The target is a DUF3244 domain-containing protein from an unclassified Bacteroides, and the sequence shown may be one domain of it. The site in question is a patch of strands and loops, mostly near the C-terminus, that mixes hydrophobic and charged side chains.

Target sequence: MMKQILLMIGALFIYSLSFSMTQAPGKKIILKGGNTLIPSSSVQVTLDKDKTLTTTFNKDMDNVTITIKKQSGEVISIENMDAKEWDICPTNIPDYKEGEYIIEISTPDGELEGQF

The binder is a nanobody, numbered sequentially along its chain, which starts as: QVQLQESGGGLVQAGGSLRLSCAASGGTTKLYQMGWFRQAPGKEREFVAASNESKNFTYYADSVRGRFTISRDNAKNTVYLEMNSLKPEDTAVYYCAADPSPYILRVSPRRYDFWGQGTQVTVSS

A model of the two together, with the target as the first chain:
Amino acid sequence: MMKQILLMIGALFIYSLSFSMTQAPGKKIILKGGNTLIPSSSVQVTLDKDKTLTTTFNKDMDNVTITIKKQSGEVISIENMDAKEWDICPTNIPDYKEGEYIIEISTPDGELEGQF
Amino acid sequence: QVQLQESGGGLVQAGGSLRLSCAASGGTTKLYQMGWFRQAPGKEREFVAASNESKNFTYYADSVRGRFTISRDNAKNTVYLEMNSLKPEDTAVYYCAADPSPYILRVSPRRYDFWGQGTQVTVSS
Repeated sequence: MMKQILLMIGALFIYSLSFSMTQAPGKKIILKGGNTLIPSSSVQVTLDKDKTLTTTFNKDMDNVTITIKKQSGEVISIENMDAKEWDICPTNIPDYKEGEYIIEISTPDGELEGQF
Repeated sequence: QVQLQESGGGLVQAGGSLRLSCAASGGTTKLYQMGWFRQAPGKEREFVAASNESKNFTYYADSVRGRFTISRDNAKNTVYLEMNSLKPEDTAVYYCAADPSPYILRVSPRRYDFWGQGTQVTVSS
């Protein structure tokens, strides 16, 4: 029983290390807000094990501002862009602490927000 | 004017390896985004892998993740694709592409400003 548990833990660790060397599957961040023009399905936001937050666009979106800040209000990153369907915007989160951050995705037509 | 030139294509048996190179020359535009696409006969051009230097980020299509490795020599404006464990379904013309945008990693071919002429990779069974 002990040996099987150690082997399973070891296999999971090796799999995780291999996966993180290129890109890892991310934890989905739940987005709130939006409207019929900018539904929450317009983007997908994931956080990987390397603490890279990845925003993937599911439709064309012009004049998008992605703001990442701490819940304290400290701004980590602000980026403005015109995005096309399937574009990817990665942002590294230095010194990540779970639950301390807000992502805001803002356009002239509305806003989406998530916590991570 | 930026020119992209691929090299390193060829014929290889299944399970084999190839290394593609793409050198950018001409122009003074910084090419933050460089990547690879491929097109098999009768299919649309599809994304393979890309690197964005400004974001220090690489991204791979699911079909090649774990087998292909993209790398870049920024001093030479050259991007490489190391292809291992090649399969017959990897047979295609491989195109190098580049874009000056520092903000976004592009997976859509319509978002790349510069293209090479392509190099044939053929994987025999």

Every structure and binding outcome here is a computer prediction, with nothing measured. Each candidate is compared with the baseline, the best design so far.

Problem: The starting design has no reliable pose, so its contacts are unknown. What follows from Y59K in CDR2 together with L105G in CDR3?

Solution: The pair is predicted to be harmful and is dropped. The candidate also lacks a dependable pose, so contacts cannot explain the result.

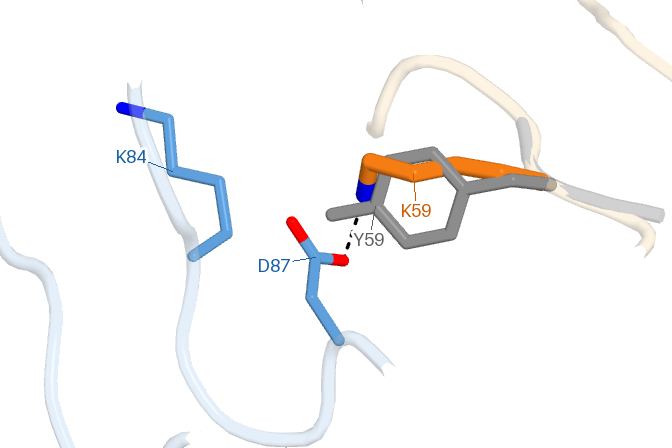
Y59K near target Lys84 and Asp87, with the old binder overlaid on the new pose, the old side chain gray, the new one orange and target residues blue. These views use one predicted model apiece and draw its polar contacts as dashes; a bond that most other predictions lack is treated as absent in the text.

Problem: CDR3 residues Ile104 and Val107 likewise have no assignable contacts. How do I104L and V107L fare together?

Solution: They are predicted to be helpful and form the new baseline. A credible pose appears, with Leu104 against target Met81, Ala83, Asp87 and Cys89, and Leu107 grazing Trp86 and Ile88. Leucine's shape may suit this largely nonpolar surface, though neither change can be credited alone.

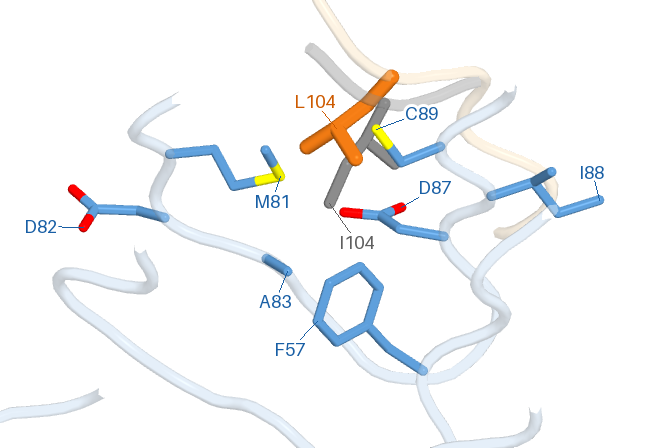
I104L, with the old binder overlaid, among target Phe57, Met81, Ala83, Asp87 and Cys89.

Problem: In CDR3, Tyr103 rests on target Glu79, Asn80 and Met81, while Leu105 lies against Ile88 and Pro90 and makes a backbone-to-backbone hydrogen bond with Ile88. What happens with Y103E and L105G?

Solution: This candidate is predicted to be very harmful and is discarded. The pose is no longer reliable. Glutamate may be repelled by target Glu79, and glycine may loosen the loop, but their effects cannot be separated.

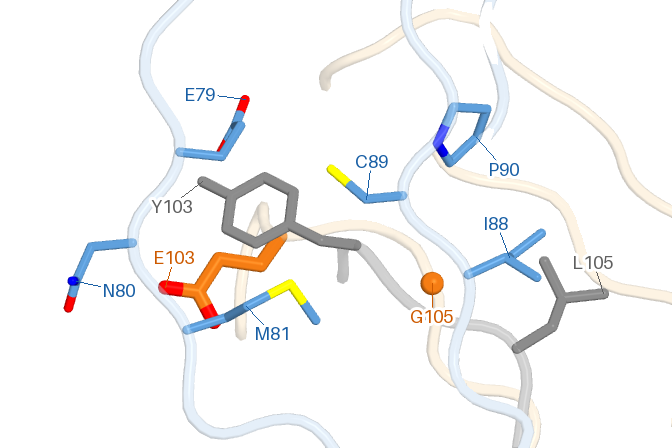
L105G and Y103E beside target Glu79, Asn80, Met81, Ile88 and Pro90.

Problem: Asn52 in CDR2 makes no lasting contact with the target. What does N52L do?

Solution: It is predicted to be very helpful and joins the baseline. Leu52 settles on target Pro90 and the pose shifts, bringing binder Phe57 onto Ile88 and taking Leu105 off Pro90. A nonpolar side chain probably suits the proline ring better than an amide does.

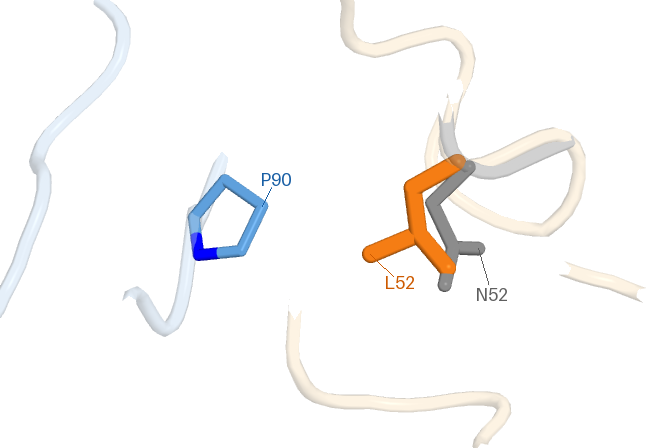
N52L beside target Pro90, with the old binder overlaid.

Problem: Arg111 in CDR3 lies against target Lys84. What comes of reversing its charge with R111D?

Solution: The reversal is predicted to be helpful and is kept. Asp111 still touches Lys84, while binder Tyr103 gains contact with Met81, and Leu104 with target Phe57. Removing a positive charge beside the lysine may outweigh placing a negative one near target Asp87.

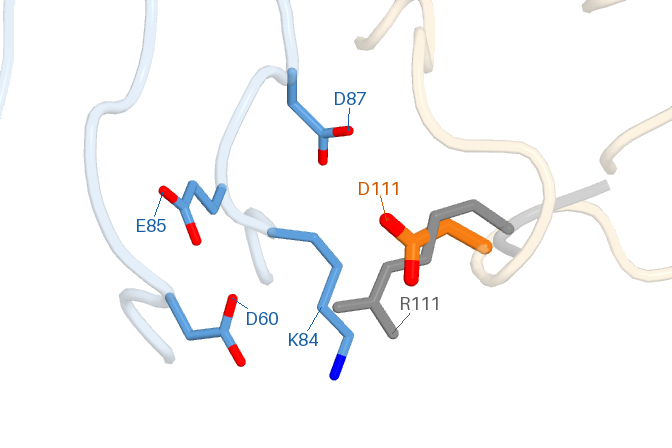
R111D near target Asp60, Lys84, Glu85 and Asp87.

Problem: Binder Phe57 in CDR2 covers target Thr52, Ile88 and Pro90. How does the larger ring of F57W compare?

Solution: It is predicted to be harmless but no better, so phenylalanine stays. Tryptophan holds Ile88 and Pro90 and loses Thr52, suggesting that either ring covers the important surface.

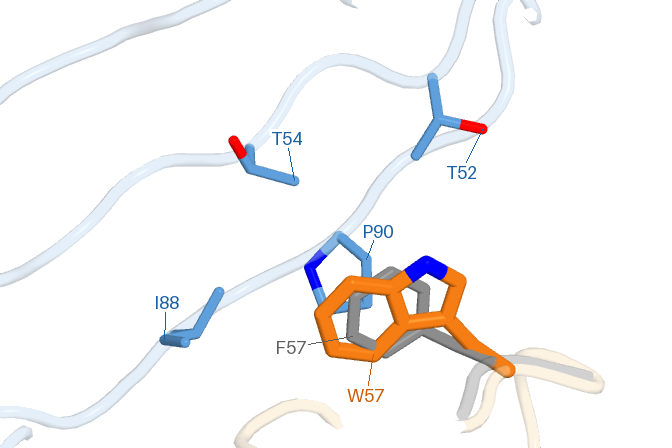
F57W with target Thr52, Thr54, Ile88 and Pro90.

Problem: Binder Asp111 touches target Lys84 and sits near the like-charged Asp87. What if D111N removes its charge?

Solution: The predicted effect is neutral, and the baseline stands. Asn111 keeps Lys84 without the repulsion, while binder Phe57 loses Ile88. The earlier gain here may therefore owe more to losing arginine than to adding an acid.

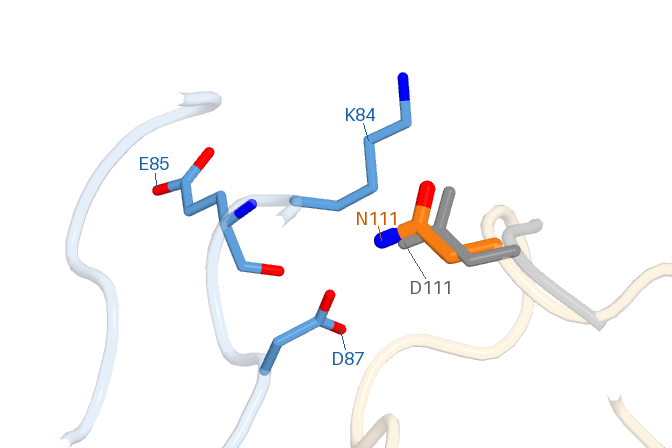
D111N near target Lys84, Glu85 and Asp87.

Problem: Binder Leu104 nestles among target Phe57, Met81, Ala83, Asp87 and Cys89. What is the effect of L104Y?

Solution: This change is predicted to be very harmful, so leucine remains. Tyrosine loses target Phe57 and Ala83, and its neighbour Tyr103 comes off Met81. The long, rigid ring probably fits poorly where leucine sits snugly.

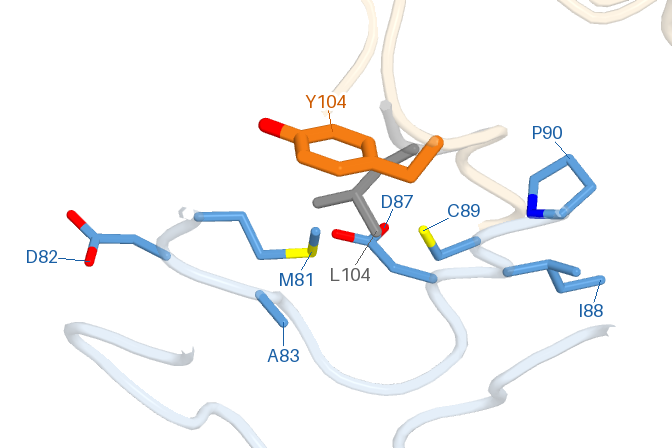
L104Y among target Met81, Ala83, Asp87 and Cys89.

Problem: Binder Tyr103 contacts target Glu79 and Met81, and Leu107 contacts Trp86 and Ile88. How do Y103W and L107I perform together?

Solution: The combination is predicted to be harmful and is set aside. Ile107 keeps both partners, but Trp103 only brushes Asn80, Ile88, Cys89 and Pro90. The lost packing may matter, though either change could be behind it.

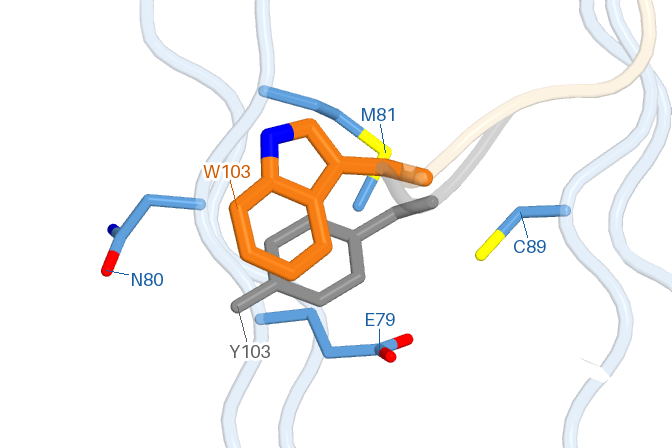
Y103W near target Glu79, Asn80, Met81 and Cys89.

Problem: Neither Gln33 in CDR1 nor Ser108 in CDR3 touches the target consistently. What do Q33N and S108R bring?

Solution: Together they are predicted to be helpful, and both enter the baseline. Asn33 still has no stable contact, whereas Arg108 forms salt bridges with target Asp60 and Glu85 and leans on Trp86. That charge pairing is the likely reason, although S108R is not tested alone.

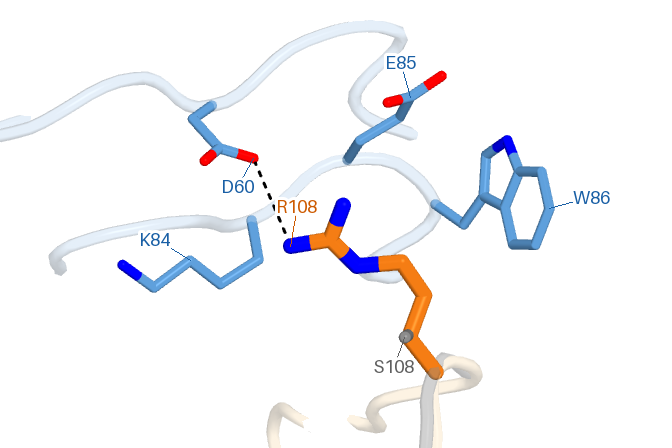
S108R, with the old binder overlaid, near target Asp60, Glu85 and Trp86.

Problem: Binder Arg108 engages target Asp60, Glu85 and Trp86, while Asp111 lies by Lys84 and Asp87. What results from R108Y with D111Q?

Solution: The prediction marks this pair as harmful, and it is not adopted. Tyr108 touches target Phe19 and Trp86 and hydrogen-bonds to the latter, but both salt bridges vanish. Gln111 keeps Lys84. Since another amide is tolerated at 111, losing arginine is the likelier cause.

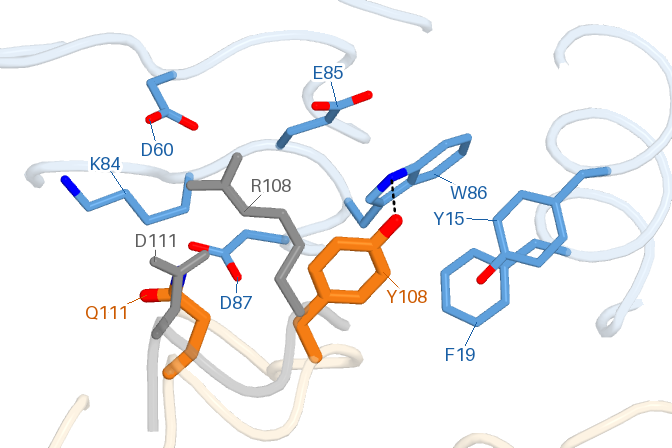
R108Y and D111Q near target Phe19, Asp60, Lys84, Glu85, Trp86 and Asp87.

Problem: Binder Tyr103 still rests on target Glu79 and Met81. What does Y103W do by itself?

Solution: Alone, it is predicted to be harmless, with no gain to carry forward. Trp103 keeps both contacts, and binder Lys55 adds a hydrogen bond to target Thr91. The earlier setback may thus reflect L107I or the pairing, although the baseline has since changed.

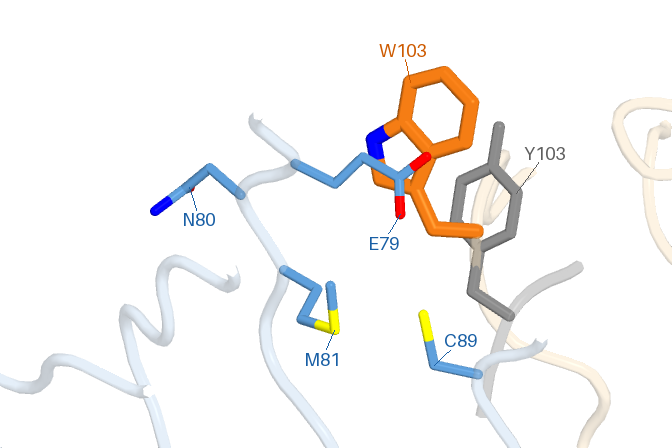
Y103W beside target Glu79, Asn80, Met81 and Cys89.

Problem: Asn56 in CDR2 has no regular partner, and Leu107 sits against target Trp86 and Ile88. How do N56S and L107T fare?

Solution: They are predicted to be neutral, leaving the baseline unchanged. Ser56 also lacks a partner, and Thr107 trades packing for a hydrogen bond to the Trp86 backbone. Binder Leu105 gains packing on Ile88, and Arg108 bonds to the Glu85 backbone, perhaps compensating.

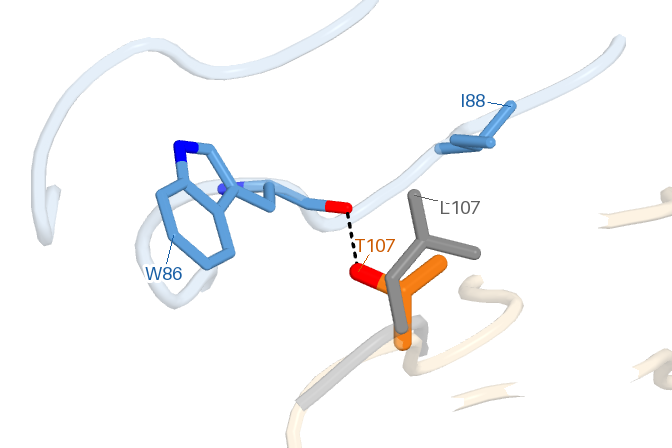
L107T beside target Trp86 and Ile88.

Problem: Binder Phe57 covers target Ile88 and Pro90, and Asp111 remains by Lys84 and Asp87. What happens when F57W and D111N are combined?

Solution: Like each change alone, the pair is predicted to be harmless, and neither is kept. Trp57 adds target Thr54 and Asn111 avoids the repulsion, but Arg108 loses its bridge to Asp60. These effects may cancel.

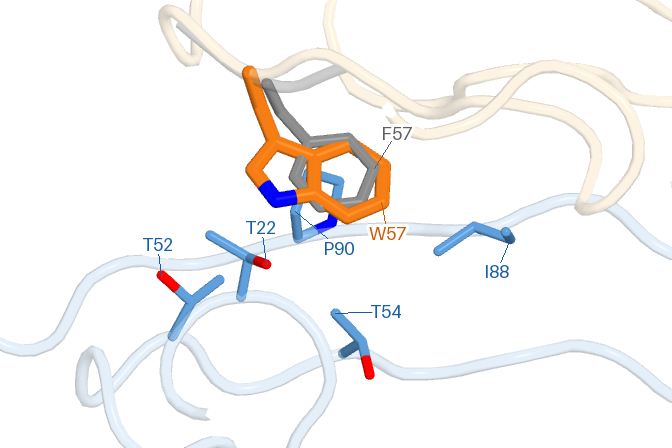
F57W near target Thr52, Thr54, Ile88 and Pro90.

Problem: Binder Tyr103 lies on target Glu79 and Met81. What about the smaller ring of Y103H?

Solution: Histidine is predicted to be neutral, so tyrosine stays. His103 retains both contacts and hydrogen-bonds to Glu79 and the Asn80 backbone. The new bonds may only repay the cost of removing water from those polar groups.

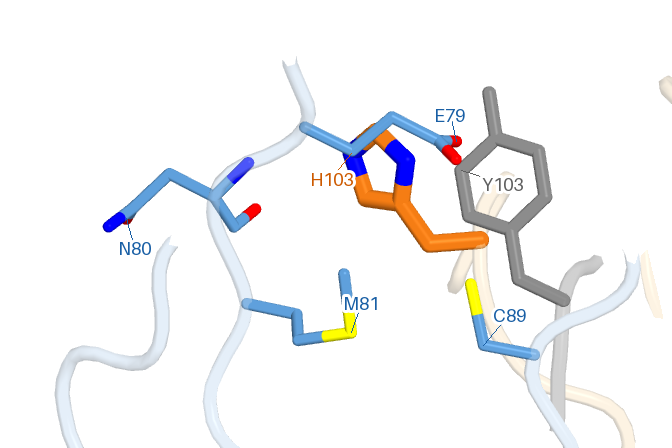
Y103H beside target Glu79, Asn80, Met81 and Cys89.

The best design carries Q33N, N52L, I104L, V107L, S108R and R111D. It has a confidently modelled interface and is predicted to bind far better than the start.

Final sequence: QVQLQESGGGLVQAGGSLRLSCAASGGTTKLYNMGWFRQAPGKEREFVAASLESKNFTYYADSVRGRFTISRDNAKNTVYLEMNSLKPEDTAVYYCAADPSPYLLRLRPRDYDFWGQGTQVTVSS

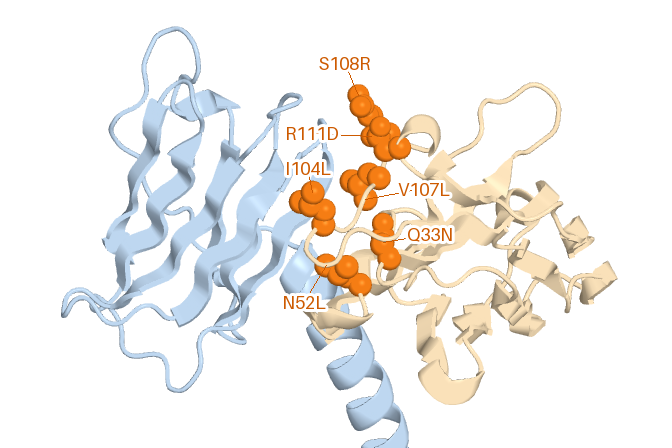
The final complex, with the target pale blue, the binder pale orange and side chains that differ from the start as orange spheres.

The predictions favor a nonpolar core, with leucine at binder 104 among target Phe57, Met81, Ala83 and Cys89, and leucine at 52 on Pro90. Binder 57 takes phenylalanine or tryptophan over Ile88 and Pro90, while Tyr59 also touches Ile88 and Leu105 bonds to its backbone. Position 103 accepts tyrosine, histidine or tryptophan against Glu79 and Met81, and 107 accommodates leucine or, apparently, threonine beside Trp86.

Around that core, they favor positive side chains facing the target's acids, notably Arg108 at Asp60 and Glu85. Binder Lys55 pairs with Glu79 and Arg106 with Asp87, though neither is varied. Beside target Lys84, position 111 does better with aspartate or asparagine than with arginine.

The predictions argue most clearly against tyrosine at 104 and arginine at 111. Glycine at 105, glutamate at 103, lysine at 59, isoleucine at 107 and tyrosine at 108 also warrant caution, though each is seen only alongside another change.